Designing a nanobody against Immunity protein 8

The target was Immunity protein 8 from Moraxella cuniculi, or possibly one domain of it: MQAILKEIYAADADIVLTKYQPEDPDFFDLDLCLLIGASDKEGADIFYLTICTPKWFDEQNFKAPVRGYLLVDCFNLDQIKTKIQHCIEQASGNSWHEIANQINQFALWEFDNYQ

The starting nanobody, numbered sequentially along its chain, was: QVQLVESGGGLVQAGGSLRLSCAASGFTGSSPTLYWYRQAPGKEREWVAAINIVFGLTRYADSVKGRFTISRDNAKNTVYLQMNSLKPEDTAVYYCNVREHFRSSDNEEYWGQGTQVTVSA

Modelled complex:
């Protein structure tokens, strides 16, 4: 079973990714919704990933371990998609649940910590 | 603080219909997803349907696809689950759930108290 990125959206409806330009190319963050599913089936689950610059990340002063961030030097949608697809392709397993748990290590799976 | 209140449950005969409501207040996250879950006695809670507020994307579990429809009234901050062609196996407590899990440090999740749906044979 192989996972692929089926769709990618900015979490903010007012942002069109193909036209997105941060005001400061060295200091930004952008929340993404990734629709990821099995290559041979319809449907996808939502995974959340924040892209950001190192300057932005440093300013947050996180006090605990975090995941779900992809650090980039600038916003380049094609490069970001390529990096995300490469990470997704490393996941392998016999069920969607096994694959989704591996992807959850770098992007937040919508069904993780079912509380 | 977020509050979720389900309503619209009840007793219905197989083949009938019900519409559940989830009134949501007090959240301000961008791109929340509202989920419906259900839990039958002695079973684990299972996902039923979801609607993403920003994209309008609706998704359904296979067991309800074609029978249930999720929708939203943005003016009233209310999400609906229209349940048609109900079966006895749809009997459960139905919960609405909102997640704002964009980032690991913002791991906020909210549940309603649930509304009972009982489908008689």
């Amino acid at each position: 079973m192989q996972a692929i990125l089926k769709e990618i959206y900015a979490a903010d409806a007012d942002i069109v990714l193909t036209k997105y330009q941060p005001e400061d190319p060295d200091f930004f963050d952008l929340d993404l919704c990734l629709l990821i599913g099995a290559s041979d089936k319809e449907g996808a689950d939502i995974f959340y990933l924040t892209i950001c610059t190192p300057k932005w990340f440093d300013e947050q002063n996180f006090k605990a371990p975090v995941r779900g961030y992809l650090l980039v030097d600038c916003f380049n949608l094609d490069q970001i998609k390529t990096k995300i697809q490469h990470c997704i392709e490393q996941a392998s397993g016999n069920s969607w649940h096994e694959i989704a748990n591996q992807i959850n290590q770098f992007a937040l799976w919508e069904f993780d910590n079912y509380q | 603080q977020v509050q979720l209140v389900e309503s619209g449950g009840g007793l219905v005969q197989a083949g009938g219909s019900l519409r559940l409501s989830c009134a949501a207040s007090g959240f301000t996250g961008s791109s929340p997803t509202l989920y419906w879950y259900r839990q039958a006695p002695g079973k684990e809670r299972e996902w039923v349907a979801a609607i993403n507020i920003v994209f309008g994307l609706t998704r359904y579990a296979d067991s309800v696809k074609g029978r249930f429809t999720i929708s939203r009234d943005n003016a009233k901050n209310t999400v609906y689950l229209q349940m048609n062609s109900l079966k006895p196996e749809d009997t459960a407590v139905y919960y609405c759930n909102v997640r704002e899990h964009f980032r690991s440090s913002d791991n906020e999740e909210y549940w309603g108290q649930g509304t009972q749906v009982t489908v008689s044979a």

All structures and outcomes described here were computed rather than measured, and real binding may differ.

The first trial, Arg103Met in the binder's CDR3, greatly weakened predicted binding relative to the starting design. Arg103 had formed salt bridges with target Asp29 and Asp31, hydrogen-bonded to Thr50 and rested against Trp56 and Tyr69. The variant could not be placed reliably, which suggested that this acidic patch needed a positive charge.

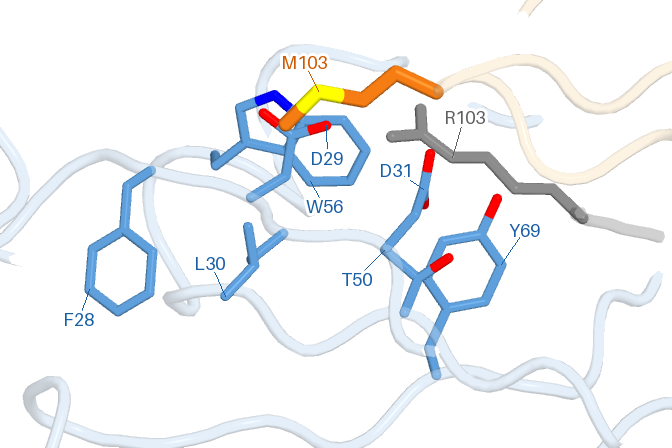
Arg103Met is overlaid on the earlier pose near target Asp29 and Asp31, with the old side chain gray, the new one orange and target residues blue. Here and below, any dashes link polar atoms that lie close in one sampled model; the text follows the consensus of the predictions, so the two can differ.

When Ser104Gln was modeled, the complex was strongly destabilized. The serine had hydrogen-bonded to the backbone of target Arg67, and the variant had no dependable binding position. Glutamine may have been too long to preserve that bond.

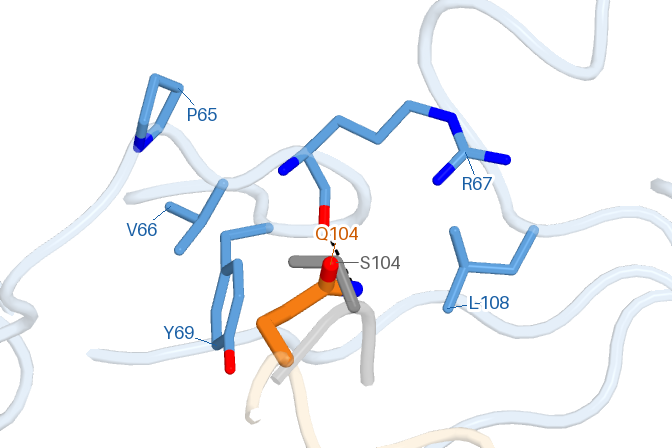
Ser104Gln is shown beside target Val66, Arg67 and Tyr69.

Phe55Trp + Ser104Ala + Ser105Asp looked like a large step backward in the prediction. Phe55, in CDR2, had lain against target Tyr9 and Cys33, while Ser105 only grazed the target. Alanine removed the hydrogen-bonding hydroxyl at 104, but with three changes and an uncertain pose, no single cause could be assigned.

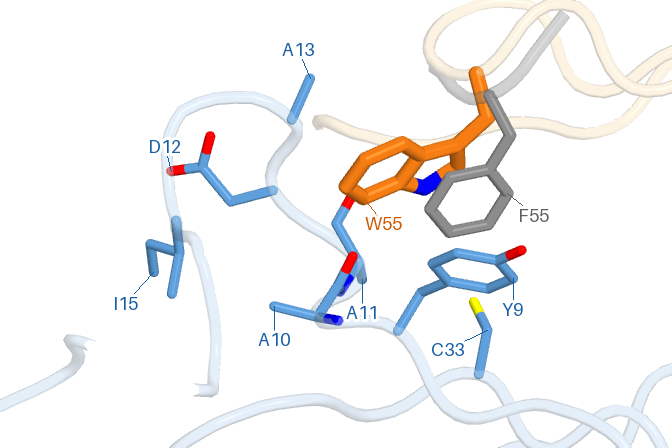
Phe55Trp is overlaid on the earlier pose near target Tyr9 and Cys33.

For Thr33Arg + Tyr35Phe + Phe55Asp, predicted binding was much weaker. In CDR1, Thr33 and Tyr35 had hydrogen-bonded to target Tyr48 and Glu110, respectively. Both hydroxyls were removed and a charge replaced the nonpolar ring at 55, any of which might explain why no convincing complex emerged.

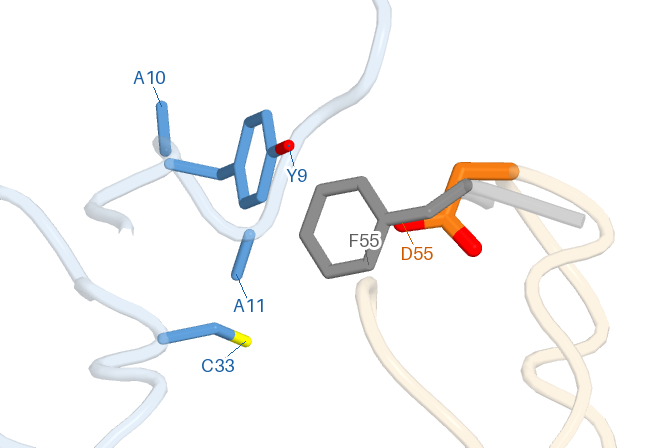
Phe55Asp is overlaid on the earlier pose near target Tyr9 and Cys33.

Modeling Thr33Ser + Tyr35Asp + Arg103Trp severely destabilized the complex and left its geometry uncertain. Tryptophan could not replace the arginine's salt bridges. Aspartate lacked the ring that had met target Phe111 and may also have repelled target Glu110.

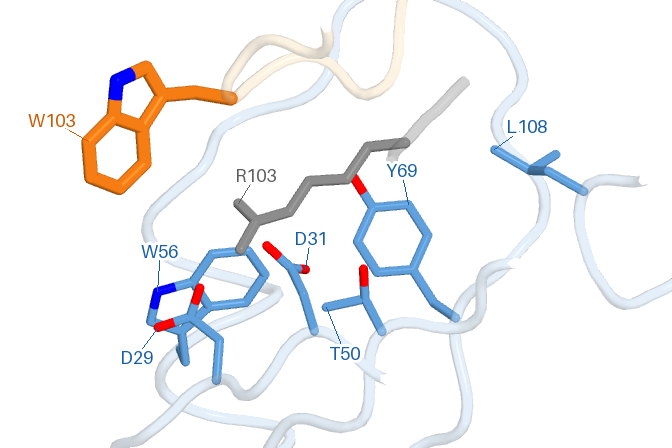
Arg103Trp is overlaid on the earlier pose near target Asp29, Asp31 and Trp56.

Phe102His + Arg103His + Ser104Met appeared to be a major setback in the model. It altered the binder's contacts with target Tyr48, the aspartate pair and Arg67 all at once, and no reliable pose remained. Histidine, short and mostly neutral, was probably a poor substitute for arginine.

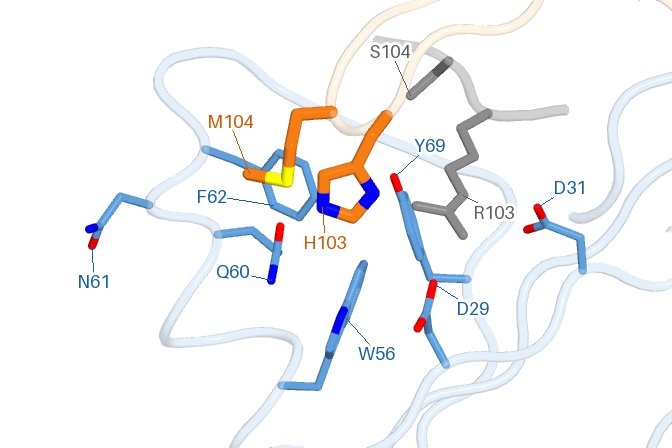
Arg103His and Ser104Met are overlaid on the earlier pose near target Asp29, Asp31 and Tyr69.

With Val54Leu + Phe55Thr + Ser104Ile, expected binding fell sharply. Val54 had touched target Ala13, but the new contacts could not be established. Extra bulk at 54, less nonpolar surface at 55 and the missing hydroxyl at 104 were all possible causes.

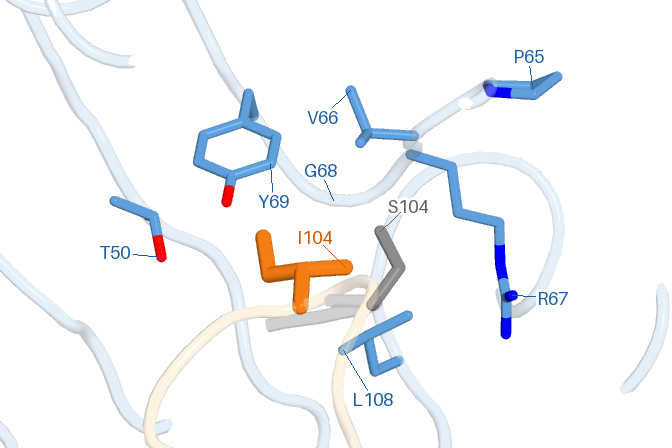
Ser104Ile is overlaid on the earlier pose near target Val66, Arg67 and Tyr69.

When Val54Gly was modeled, the complex was stabilized, and this variant became the best design so far. Glycine only brushed target Ala13, against which valine had packed, so contacts did not explain the gain. Its greater backbone freedom may have helped CDR2 settle.

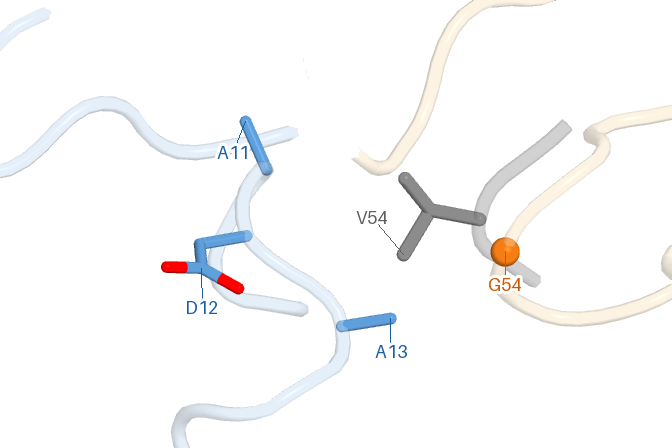
Val54Gly is shown beside target Ala11, Asp12 and Ala13.

On this new background, Ser30Gly + Ser31Ala + Gly54Leu looked far worse in the prediction, with no trustworthy pose. Ser30 had scarcely reached the target, but Ser31 had hydrogen-bonded to the backbone of target Ala11. Losing that hydroxyl or restoring bulk at 54 could have been responsible.

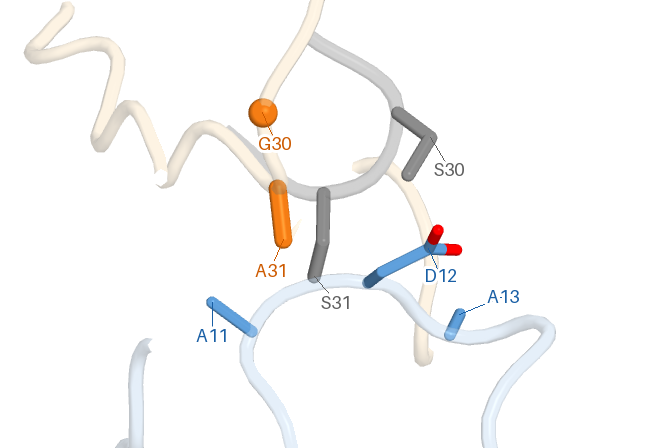
Ser31Ala and Ser30Gly are overlaid on the earlier pose near target Ala11 and Asp12.

Tyr35Met + Arg59Asn + Arg103Ser greatly reduced predicted binding. Binder Tyr35 and Arg59 had held target Glu110 through a hydrogen bond and a salt bridge, while binder Arg103 paired with the aspartates. Depriving both acidic sites of their partners plausibly explained the lack of a settled pose.

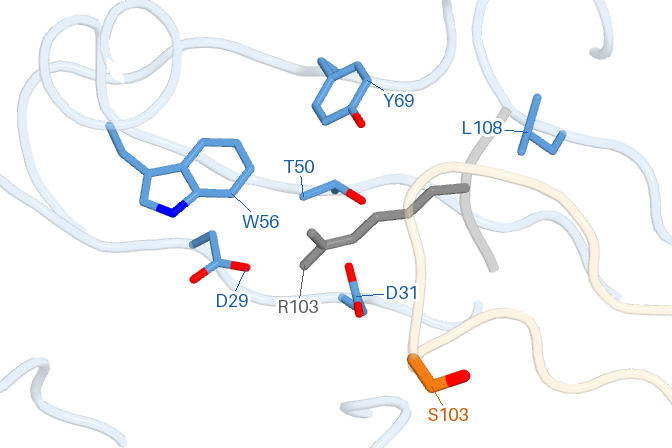
Arg103Ser is overlaid on the earlier pose near target Asp29 and Asp31.

Modeling Phe55Leu + His101Phe + Phe102Ile gave a more stable complex, and all three were carried forward with Gly54. Leu55 kept the contacts with target Tyr9, Ala13 and Cys33. His101 had lacked a consistent partner, whereas Phe101 lay against target Asp31 and Tyr48. Phe102 had packed against target Ala11 and Tyr48, whereas Ile102 merely skimmed target Leu108.

In effect, the ring covering target Tyr48 moved one position along CDR3. Binder Leu57 also gained contact with target Tyr9, and binder Ser31 lost its hydrogen bond to target Ala11. No one substitution could be credited with the gain.

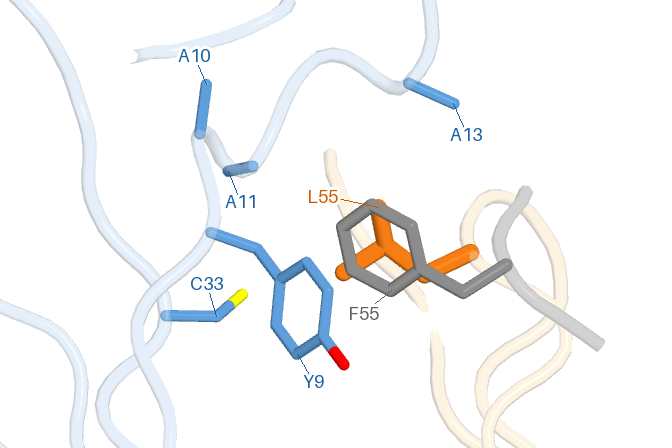
Phe55Leu is shown beside target Tyr9, Ala13 and Cys33.

Asp106Ile looked about neutral in the prediction and was not retained. Neither side chain engaged the target consistently, and the loss of packing between framework Tyr37 and target Tyr114 had little apparent cost.

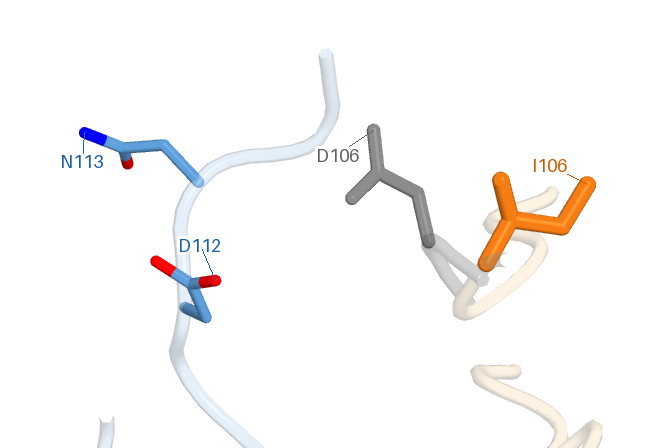
Asp106Ile is shown with target Asp112 and Asn113.

For Asn52Glu + Leu55Phe + Asn97Pro, predicted binding fell far below that of the best design so far. Glu52 made fuller contact than asparagine, reaching target Tyr9 and Ile46, and binder Pro32 now met target Tyr48. However, Phe55 kept only target Tyr9, which binder Leu57 no longer touched, and Pro97 lost the asparagine's hydrogen bond to target Tyr114. Proline may also have strained the base of CDR3.

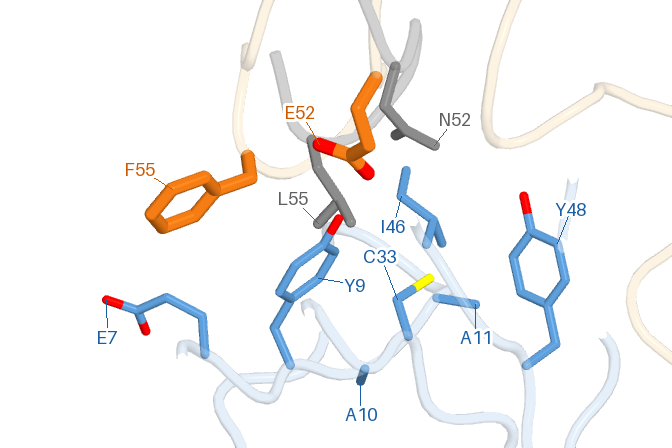
Leu55Phe and Asn52Glu are shown beside target Tyr9, Cys33 and Ile46.

When Leu55Ile + Arg59Phe + Ser104Gly was modeled, the complex was greatly destabilized and its arrangement became unclear. Arg59 had paired with target Glu110, packed against Ile46 and hydrogen-bonded to the Ala44 backbone, and phenylalanine could supply neither polar interaction. Altered branching at 55, or loss of the contact between Ser104 and target Val66, may have contributed.

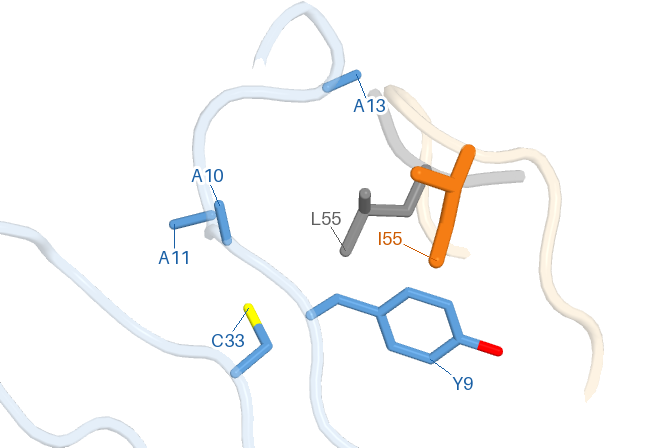
Leu55Ile is overlaid on the earlier pose near target Tyr9, Ala13 and Cys33.

Ser31Thr + Phe101Trp + Ser104Glu looked like a large loss in the model. Thr31 exchanged a backbone hydrogen bond to target Tyr48 for bonding and packing with target Ala11, and Glu104 traded target Val66 for a salt bridge with target Arg67. Trp101 kept target Tyr48 but lost Asp31, while binder Leu55 lost target Cys33. The new polar contacts apparently did not compensate for the disturbed fit.

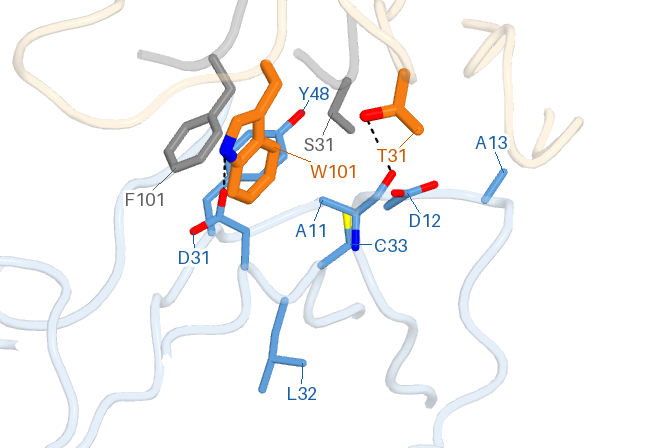
Phe101Trp and Ser31Thr are shown beside target Ala11, Asp31 and Tyr48.

Thr33Arg alone made predicted binding much weaker. Threonine had lightly touched target Ile46, Tyr48 and Glu110, whereas arginine packed against the latter two and hydrogen-bonded to Tyr48. Yet binder Arg99 lost its bond to the backbone of target Asp112, suggesting that the larger side chain displaced its surroundings.

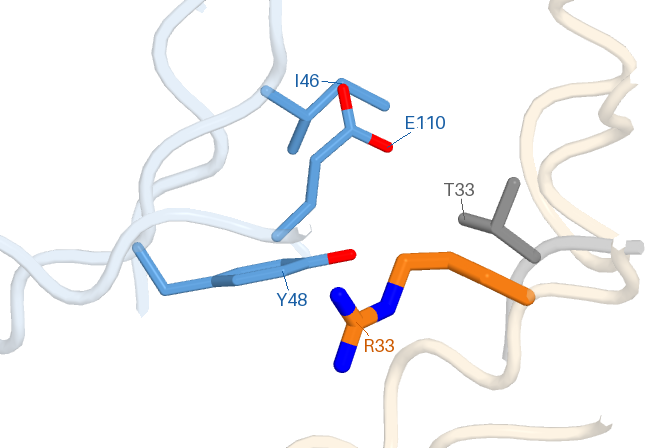
Thr33Arg is shown beside target Ile46, Tyr48 and Glu110.

Modeling Thr33Ser + Leu57Ile + Ile102Arg stabilized the complex, and all three were kept. Ser33 grazed target Ile46 and Tyr48 but no longer Glu110, Ile57 preserved the packing against target Tyr9 and Leu35, and Arg102, like isoleucine, only skimmed target Leu108. These nearly unchanged contacts did not explain the gain.

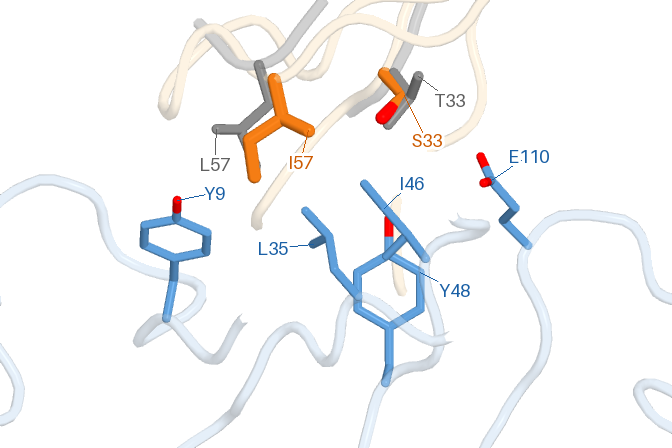
Leu57Ile and Thr33Ser are shown beside target Tyr9, Leu35, Ile46 and Tyr48.

The best design overall carried Thr33Ser + Val54Gly + Phe55Leu + Leu57Ile + His101Phe + Phe102Arg. It had a confidently modeled interface and was predicted to bind far better than the starting nanobody.

Its sequence was: QVQLVESGGGLVQAGGSLRLSCAASGFTGSSPSLYWYRQAPGKEREWVAAINIGLGITRYADSVKGRFTISRDNAKNTVYLQMNSLKPEDTAVYYCNVREFRRSSDNEEYWGQGTQVTVSA

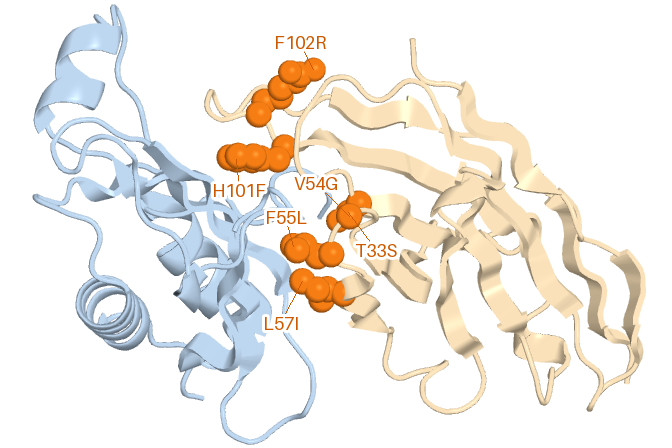
The final complex is shown with the target pale blue, the binder pale orange and side chains that differ from the start as orange spheres.

For this target, the predictions favored complementary partners at two acidic sites: binder Arg103 for target Asp29 and Asp31, and binder Tyr35 and Arg59 for target Glu110, whose backbone was held by binder Arg99. They also favored aliphatic Leu55 and Ile57 around target Tyr9, and aromatic rings elsewhere, with Phe101 against target Tyr48 and binder Tyr35 and Trp47 against target Phe111. Small residues suited binder positions 31, 33, 54 and 104.

The clearest changes to avoid, each tested alone, were removing the charge at 103 and placing a long side chain at 33 or 104. Apart from glycine at 54, the other preferences rested on combined substitutions or modeled contacts and were less certain. Added contacts did not by themselves improve predicted binding, and the favored designs kept the central salt bridges while adjusting the fit around them.